Q: What chemical problem does this site pose?

A: The target, a helix-turn-helix domain protein from Streptobacillus moniliformis, presents a charged arginine beside greasy methionine, leucine and proline side chains. A nanobody must cover that mixed surface without stranding polar groups. All structures and outcomes here are computed, and real binding may differ.

Q: These are the sequences, numbered sequentially along each chain rather than by an antibody scheme.

Target: MKKSSNFKFRLKEALKIKNISQRMLALQTNLAPATIANYLNGRNSAKYENIEKISKVLNVDPQWLDGYDVPFSNLYANYSFTAEEKKYLDNWLNTNQLYFDSLNITSIDKENLKQAMIESFIRSLKNKDK

Starting nanobody: QVQLVESGGGLVQAGGSLRLSCAASGRTISDFLMGWFRQAPGKEREIVGAIDGDNGDTYYADSVRGRVTISRDYAQNTVYLQMNSLKPEDTAVYYCAALGENSEAGGLLASAYDYWGQGTQVTVSS

Folding the sequences together gives this model.
Amino acid sequence: MKKSSNFKFRLKEALKIKNISQRMLALQTNLAPATIANYLNGRNSAKYENIEKISKVLNVDPQWLDGYDVPFSNLYANYSFTAEEKKYLDNWLNTNQLYFDSLNITSIDKENLKQAMIESFIRSLKNKDK
Amino acid sequence: QVQLVESGGGLVQAGGSLRLSCAASGRTISDFLMGWFRQAPGKEREIVGAIDGDNGDTYYADSVRGRVTISRDYAQNTVYLQMNSLKPEDTAVYYCAALGENSEAGGLLASAYDYWGQGTQVTVSS
């Protein structure tokens, strides 16, 4: 499995994307505030147990969080999609890929935009049935 | 260093609402993660929720989610716990707590907190 990043960088990304403070992460994981701070400054590496705790709180894939080249989260597992809805979402994301690539923004901001668009898309599908 | 005083407890009918206050003195609430805990007779203290005193981010325990709101007022150096749709099982002594800077844990459990108020009784009648 390919690894193109590391836990320190991915933790910073995830906190920004999820808009969660260090204090709230420490509370929800029940890890010491100093432990979270040391992960973010690169002073300490994390055992898999703590990577898993953090990934559950942030709702991200623990292998992505550890720097591996896997999806940020299992976006499709957060919602009950029909096969048609999933196919439509995948096609819509693929159709917009060149547009995302043309934006002069950071990769973090691209992930935030993609996540927000997926969430908005799902909300629109659910509301259409009502 | 920081002193915490709860108020606003009392007797309320099921389905009713109550707002608890936690007035802090000695230090600003923005320095702390502020927690609300409760303890029913014969039970351990359990978290109700918490607020990051600096940025206002909140956490709520599953047992109260959707029924409580924690807020803060910098001018009065005070944290509030608004409780709605109260049930008899919410009957407890409610405590305000502040997490110390050198805590060995994140604040989900009462043992992590260094500073405590005296508690205020909430009784919910059926």
């Amino acid at each position: 499995m390919k690894k193109s990043s590391n836990f320190k960088f991915r933790l910073k990304e995830a906190l920004k994307i999820k808009n969660i403070s260090q204090r709230m992460l420490a509370l929800q994981t029940n890890l010491a505030p100093a432990t979270i701070a040391n992960y973010l400054n690169g002073r300490n590496s994390a055992k898999y147990e703590n990577i898993e705790k953090i990934s559950k709180v942030l709702n991200v894939d623990p292998q992505w969080l550890d720097g591996y080249d896997v999806p940020f989260s299992n976006l499709y597992a957060n919602y009950s999609f029909t096969a048609e809805e999933k196919k439509y979402l995948d096609n819509w994301l693929n159709t917009n890929q060149l547009y995302f690539d043309s934006l002069n923004i950071t990769s973090i901001d691209k992930e935030n935009l993609k996540q927000a668009m997926i969430e908005s898309f799902i909300r629109s599908l659910k509301n259409k049935d009502k | 260093q920081v002193q915490l005083v709860e108020s606003g407890g009392g007797l309320v009918q099921a389905g009713g609402s109550l707002r608890l206050s936690c007035a802090a003195s000695g230090r600003t609430i923005s320095d702390f993660l502020m927690g609300w805990f409760r303890q029913a007779p014969g039970k351990e203290r359990e978290i109700v929720g918490a607020i990051d005193g600096d940025n206002g981010d909140t956490y709520y325990a599953d047992s109260v989610r959707g029924r409580v709101t924690i807020s803060r007022d910098y001018a009065q150096n005070t944290v509030y716990l608004q409780m709605n749709s109260l049930k008899p099982e919410d009957t407890a002594v409610y405590y305000c707590a502040a997490l110390g800077e050198n805590s060995e844990a994140g604040g989900l459990l009462a043992s992590a907190y260094d500073y405590w108020g005296q508690g205020t009784q909430v009784t919910v009648s059926s």

The first variant edits binder Tyr59 to Lys and Ala105 to Met. Tyr59, in CDR2, rests against target Leu27 and Gln28; Ala105, in CDR3, grazes target Asn30 through Pro33. Is this a predicted upgrade?

A: No, a large downgrade, with no reliable pose. Lysine may suit the leucine poorly, but either edit could be responsible.

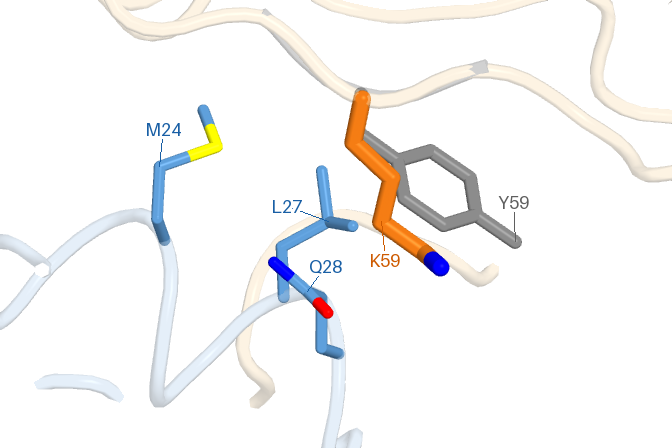
Tyr59 to Lys near target Met24, Leu27 and Gln28, with the old side chain gray, the new orange and the target blue. Here and below, any dashes link polar atoms that lie close in one sampled model; the text follows the consensus of the predictions, so the two can differ.

Q: Next, Ala50 to Lys and Gly106 to Ala. Ala50, in CDR2, brushes target Leu27; Gly106, in CDR3, hydrogen-bonds backbone to backbone with target Leu31. Is predicted binding impaired?

A: Yes, severely, and no convincing complex emerges. A bulky charge beside Leu27 is a plausible cause, though the edits are not separated.

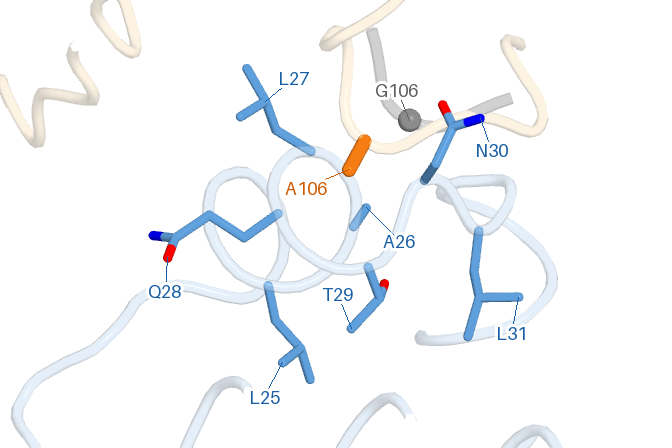
Gly106 to Ala near target Leu27, Asn30 and Leu31.

Q: Determine whether predicted binding rises after Tyr59 to His alone, at the contact with target Leu27 and Gln28.

A: No, it falls sharply, leaving the pose uncertain. The starting interface may be too fragile to accept a smaller, more polar ring.

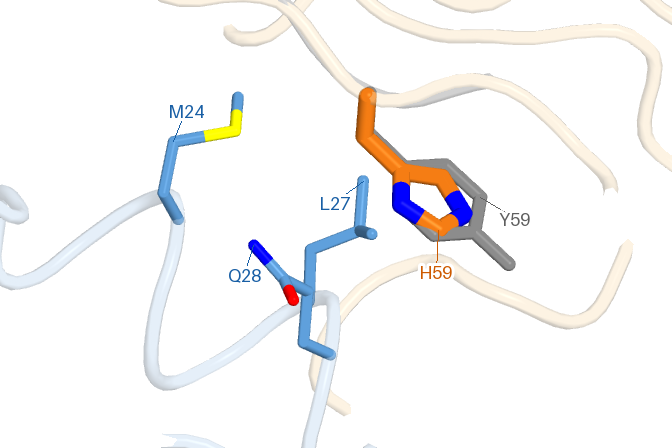
Tyr59 to His near target Met24, Leu27 and Gln28.

Q: Are Ala105 to Ile and Gly106 to Ser, at those light contacts and that backbone bond, a predicted upgrade?

A: Yes, an upgrade, and the new running best. Ser106 hydrogen-bonds and packs with target Asn30, replacing the Leu31 bond, while Ile105 only skims target Ala32 and Pro33. Binder Ser103 gains packing on Pro33 and a backbone bond to Ala34. Binder Leu33 reaches Met24, and Tyr59 leaves Gln28. The pair probably seats CDR3 better, though neither edit can take sole credit.

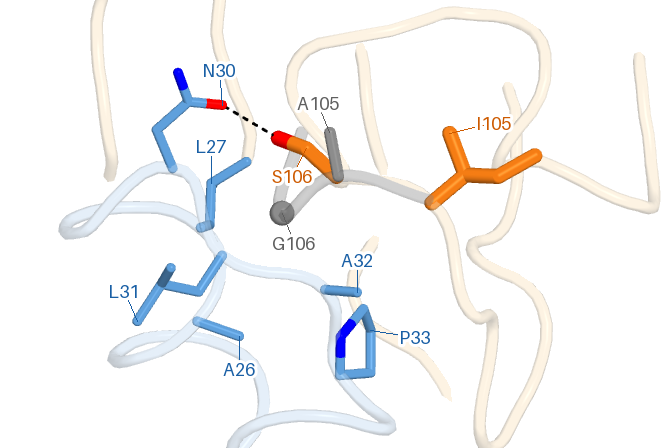
Ala105 to Ile and Gly106 to Ser near target Asn30, Ala32 and Pro33.

Q: Glu101, in CDR3, has no lasting target contact. Is predicted binding impaired by Glu101 to Asp?

A: Not at all; it's enhanced, and this edit joins the previous two in the running best. Asp101 forms a salt bridge with target Arg23, although binder Leu33 loses Met24. The shorter side chain probably holds the same charge in a better place.

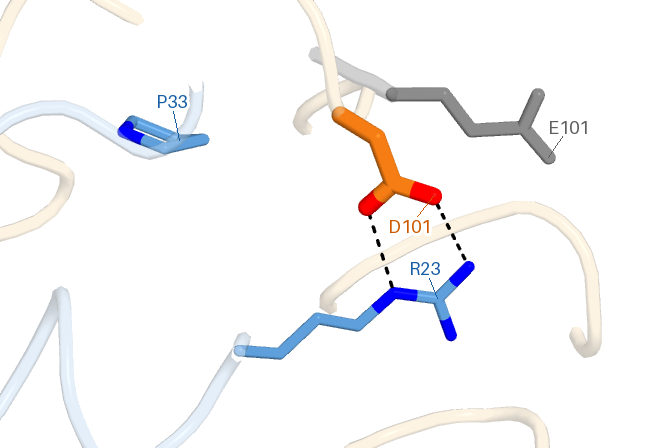
Glu101 to Asp near target Arg23 and Pro33.

Q: Determine whether predicted binding rises after Ala110 to Pro, at a CDR3 position without steady target contact.

A: No, it stays flat, so the edit is not kept. Proline also stays clear of the target, and the loop apparently tolerates its rigidity.

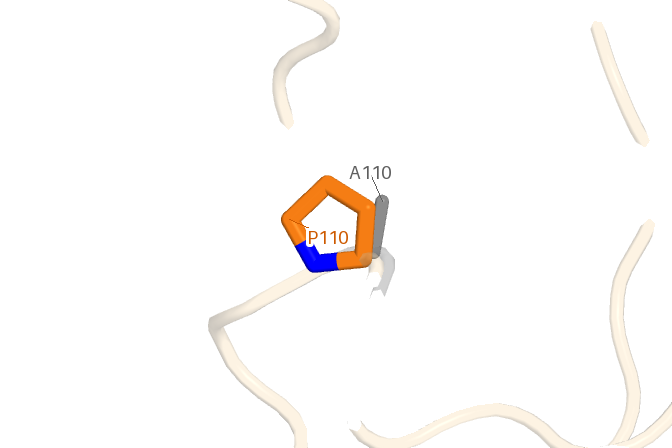
Ala110 to Pro, with no target residue close enough to draw.

Q: Tyr59 now lies against target Met24 and Leu27, and Asn102, in CDR3, grazes target Ala34. Are Tyr59 to His and Asn102 to Asp a predicted upgrade?

A: No, more of a sidegrade. His59 keeps only Leu27, Asp102 still grazes Ala34, and binder Leu33 loses its packing on Arg23. Firmer contacts elsewhere may now make histidine tolerable.

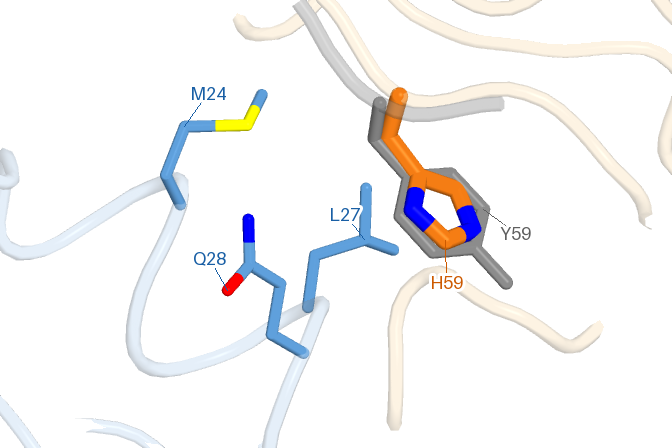
Tyr59 to His near target Met24, Leu27 and Gln28.

Q: Is predicted binding impaired by Tyr59 to His together with Thr58 to Ser, where the threonine brushes target Met24?

A: No, it's preserved, without displacing the running best. Ser58 still brushes Met24, His59 meets Leu27 and Gln28, and binder Leu33 again loses Arg23. Ring contact with Leu27 seems sufficient in this background.

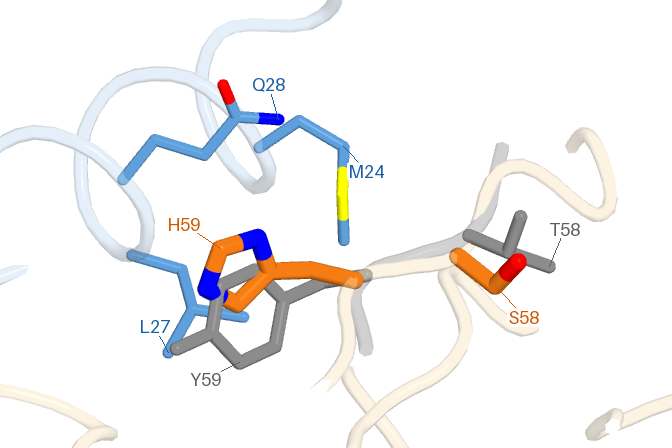
Thr58 to Ser and Tyr59 to His near target Met24, Leu27 and Gln28.

Q: Gly100, in CDR3, skims target Pro33, and Ser106 bonds to target Asn30. Determine whether predicted binding rises after Gly100 to Asp and Ser106 to Asn.

A: No, it falls steeply, with no dependable pose. Both edits add bulk, and either could crowd the loop.

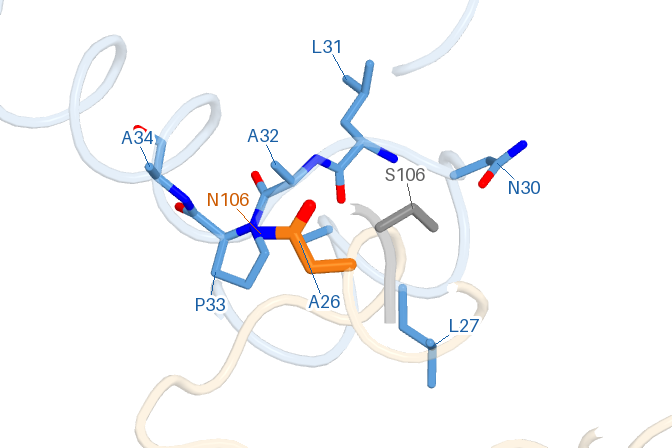
Ser106 to Asn near target Asn30, Leu31 and Pro33.

Q: Ser103 holds target Pro33 and Ala34, and Ser106 holds Asn30. Is editing both to Phe a predicted upgrade?

A: No, a major downgrade, without a credible pose. Two large rings probably cannot fit where the serines sit, and position 106 loses its hydroxyl.

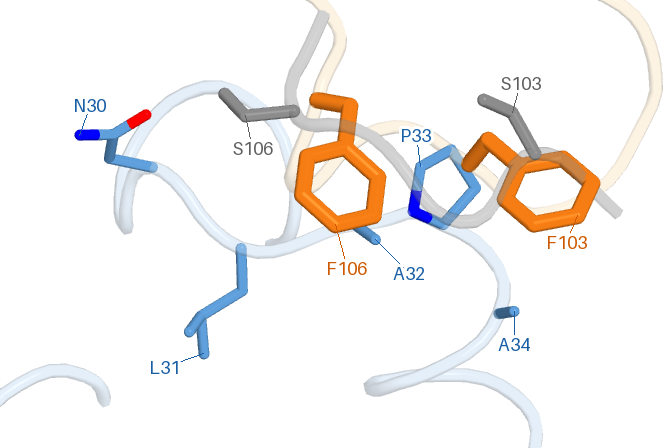
Ser103 to Phe and Ser106 to Phe near target Asn30, Pro33 and Ala34.

Q: In CDR2, Asp54 grazes target Arg23 and Asp57 leans on target Met24. Is predicted binding impaired by Asp54 to Ile and Asp57 to Arg?

A: Yes, badly, and the pose is unresolved. Removing two acids and adding a positive charge near Arg23 is plausibly unfavorable.

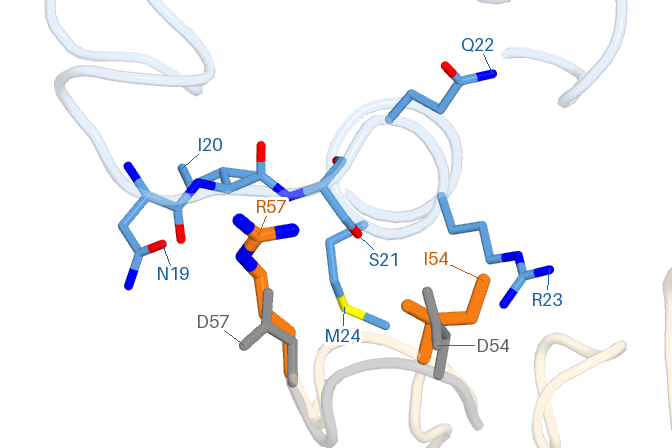
Asp54 to Ile and Asp57 to Arg near target Ser21, Arg23 and Met24.

Q: Determine whether predicted binding rises after Ser103 to Asp alone, at the contact with target Pro33 and Ala34.

A: No, it falls a long way, and the pose shifts. Asp103 keeps the backbone bond but packs against Ala34 instead of Pro33. Binder Asp57 gains a bond to Ser21 and Tyr59 regains Gln28, but the CDR1 backbone at Ser30, Asp31 and Phe32 loses its three bonds to Arg23. A carboxylate may sit poorly beside proline, dislodging distant contacts.

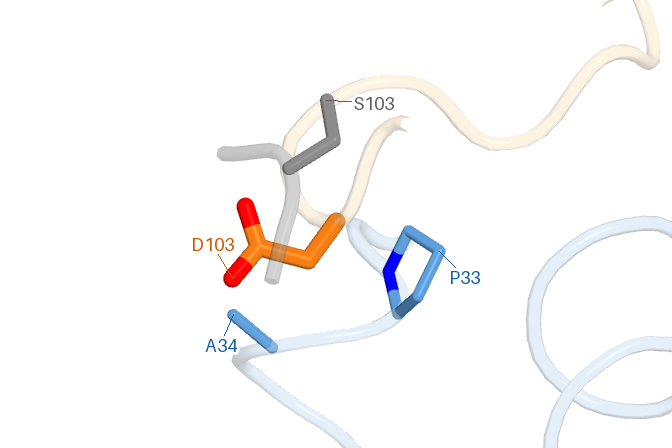
Ser103 to Asp near target Pro33 and Ala34.

Q: Is Ser106 to Asp alone, at the hydrogen bond to target Asn30, a predicted upgrade?

A: No, a steep downgrade, with no trustworthy pose. The spot probably lacks room for a larger, charged group.

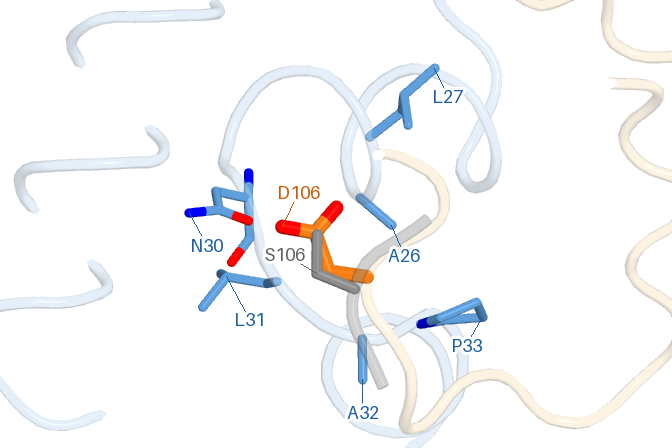
Ser106 to Asp near target Leu27, Asn30 and Leu31.

Q: Asp52, in CDR2, bonds to target Ser21 and both packs and salt-bridges with Arg23. Glu104, in CDR3, skims target Ala32 and Ala34. Is predicted binding impaired by Asp52 to Leu and Glu104 to Trp?

A: Yes, heavily, and no clear pose remains. Leucine cannot make either polar bond, though tryptophan's bulk may contribute.

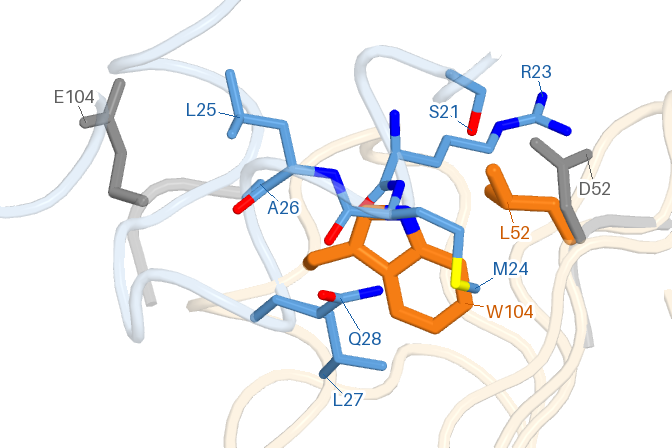
Asp52 to Leu and Glu104 to Trp, with target Ser21, Arg23 and Met24 among the residues drawn.

Q: Determine whether predicted binding rises after Tyr59 to Trp and Ser106 to Gly, at the contacts with target Met24 and Leu27, and with Asn30.

A: No, it stays flat, and the running best stands. Trp59 covers Leu27 and Gln28, while Gly106 only brushes Asn30 through Ala32. Smallness may matter more than the hydroxyl at 106, unless tryptophan is compensating.

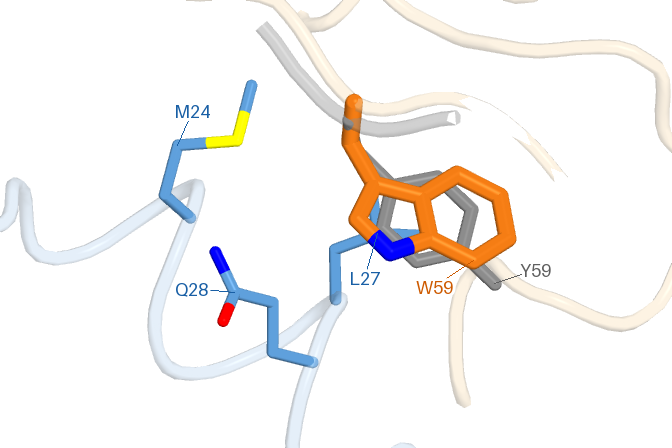
Tyr59 to Trp near target Met24, Leu27 and Gln28.

Q: Gly107, in CDR3, lightly touches target Leu27. Is Gly107 to Arg a predicted upgrade?

A: No, a large downgrade, without a settled pose. Arginine may collide with the helix, or the loop may need glycine's flexibility.

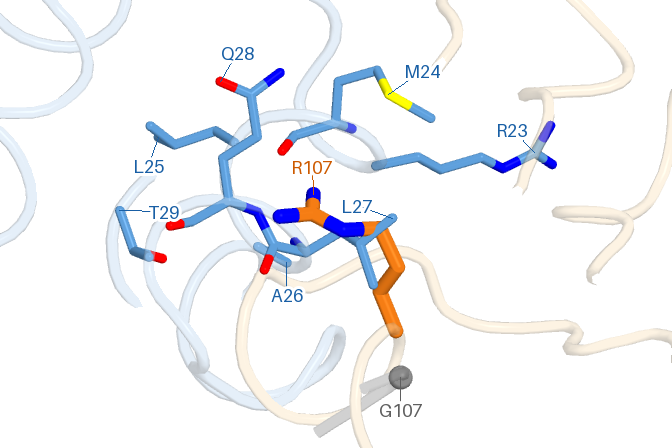
Gly107 to Arg near target Arg23, Met24 and Leu27.

Q: Is predicted binding impaired by Asp52 to Phe alone, at the bonds to target Ser21 and Arg23?

A: Yes, impaired, though less drastically. The pose shifts, with Phe52 against Arg23, Met24 and Leu27. Binder Asp54 and Asn55 pick up Arg23 and Tyr59 regains Gln28, but the three CDR1 backbone bonds vanish. Extra packing apparently cannot replace the original polar network.

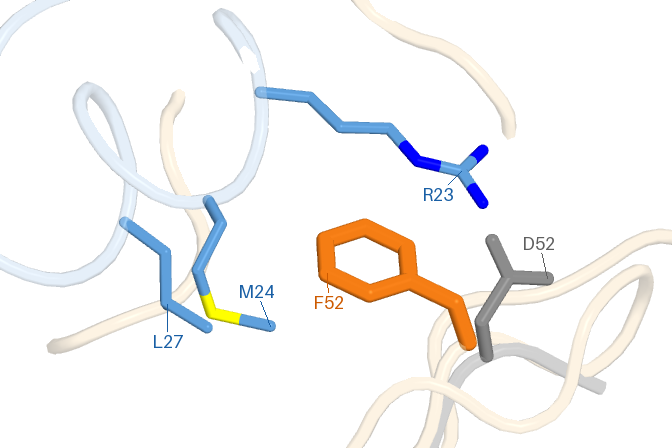
Asp52 to Phe near target Arg23, Met24 and Leu27.

Q: Determine whether predicted binding rises after Asp54 to Met, where the aspartate grazes target Arg23.

A: No, it stays flat, and the edit is not kept. Met54 also just grazes Arg23, so this acid seems dispensable. That casts suspicion on Arg57 in the earlier pair, although isoleucine is not methionine.

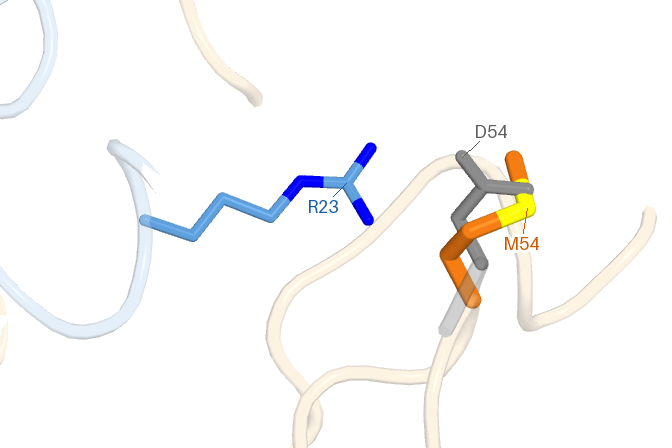
Asp54 to Met near target Arg23.

Q: Which design is best overall?

A: The one carrying Glu101 to Asp, Ala105 to Ile and Gly106 to Ser. It is predicted to be far better than the start, with moderate confidence in its interface.

Final nanobody: QVQLVESGGGLVQAGGSLRLSCAASGRTISDFLMGWFRQAPGKEREIVGAIDGDNGDTYYADSVRGRVTISRDYAQNTVYLQMNSLKPEDTAVYYCAALGDNSEISGLLASAYDYWGQGTQVTVSS

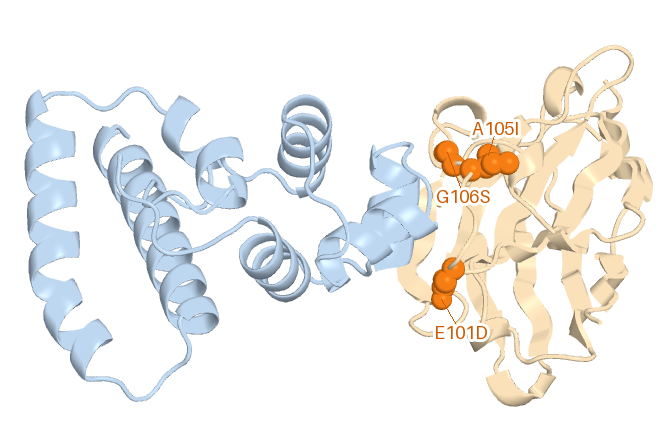
The final complex, with the target pale blue, the binder pale orange and the edited side chains as orange spheres.

Q: What does this target want from a binder?

A: The predictions favor surrounding target Arg23 with short acids at binder positions 52 and 101, plus the CDR1 backbone at 30 to 32. Target Leu27 takes binder Leu33, Leu108 and a ring at 59, with tyrosine the safest choice, while binder Asp57 rests on Met24. Binder Leu99 and Ser103 cover target Pro33, and Ser103 also bonds to Ala34. Position 106 suits serine or glycine beside target Asn30, and 107 is best left as glycine.

Binder positions 54 and 110 look more forgiving. The predictions disfavor a hydrophobe at 52, bulk or charge at 103, 106 and 107, and, less certainly, new positive charges in CDR2.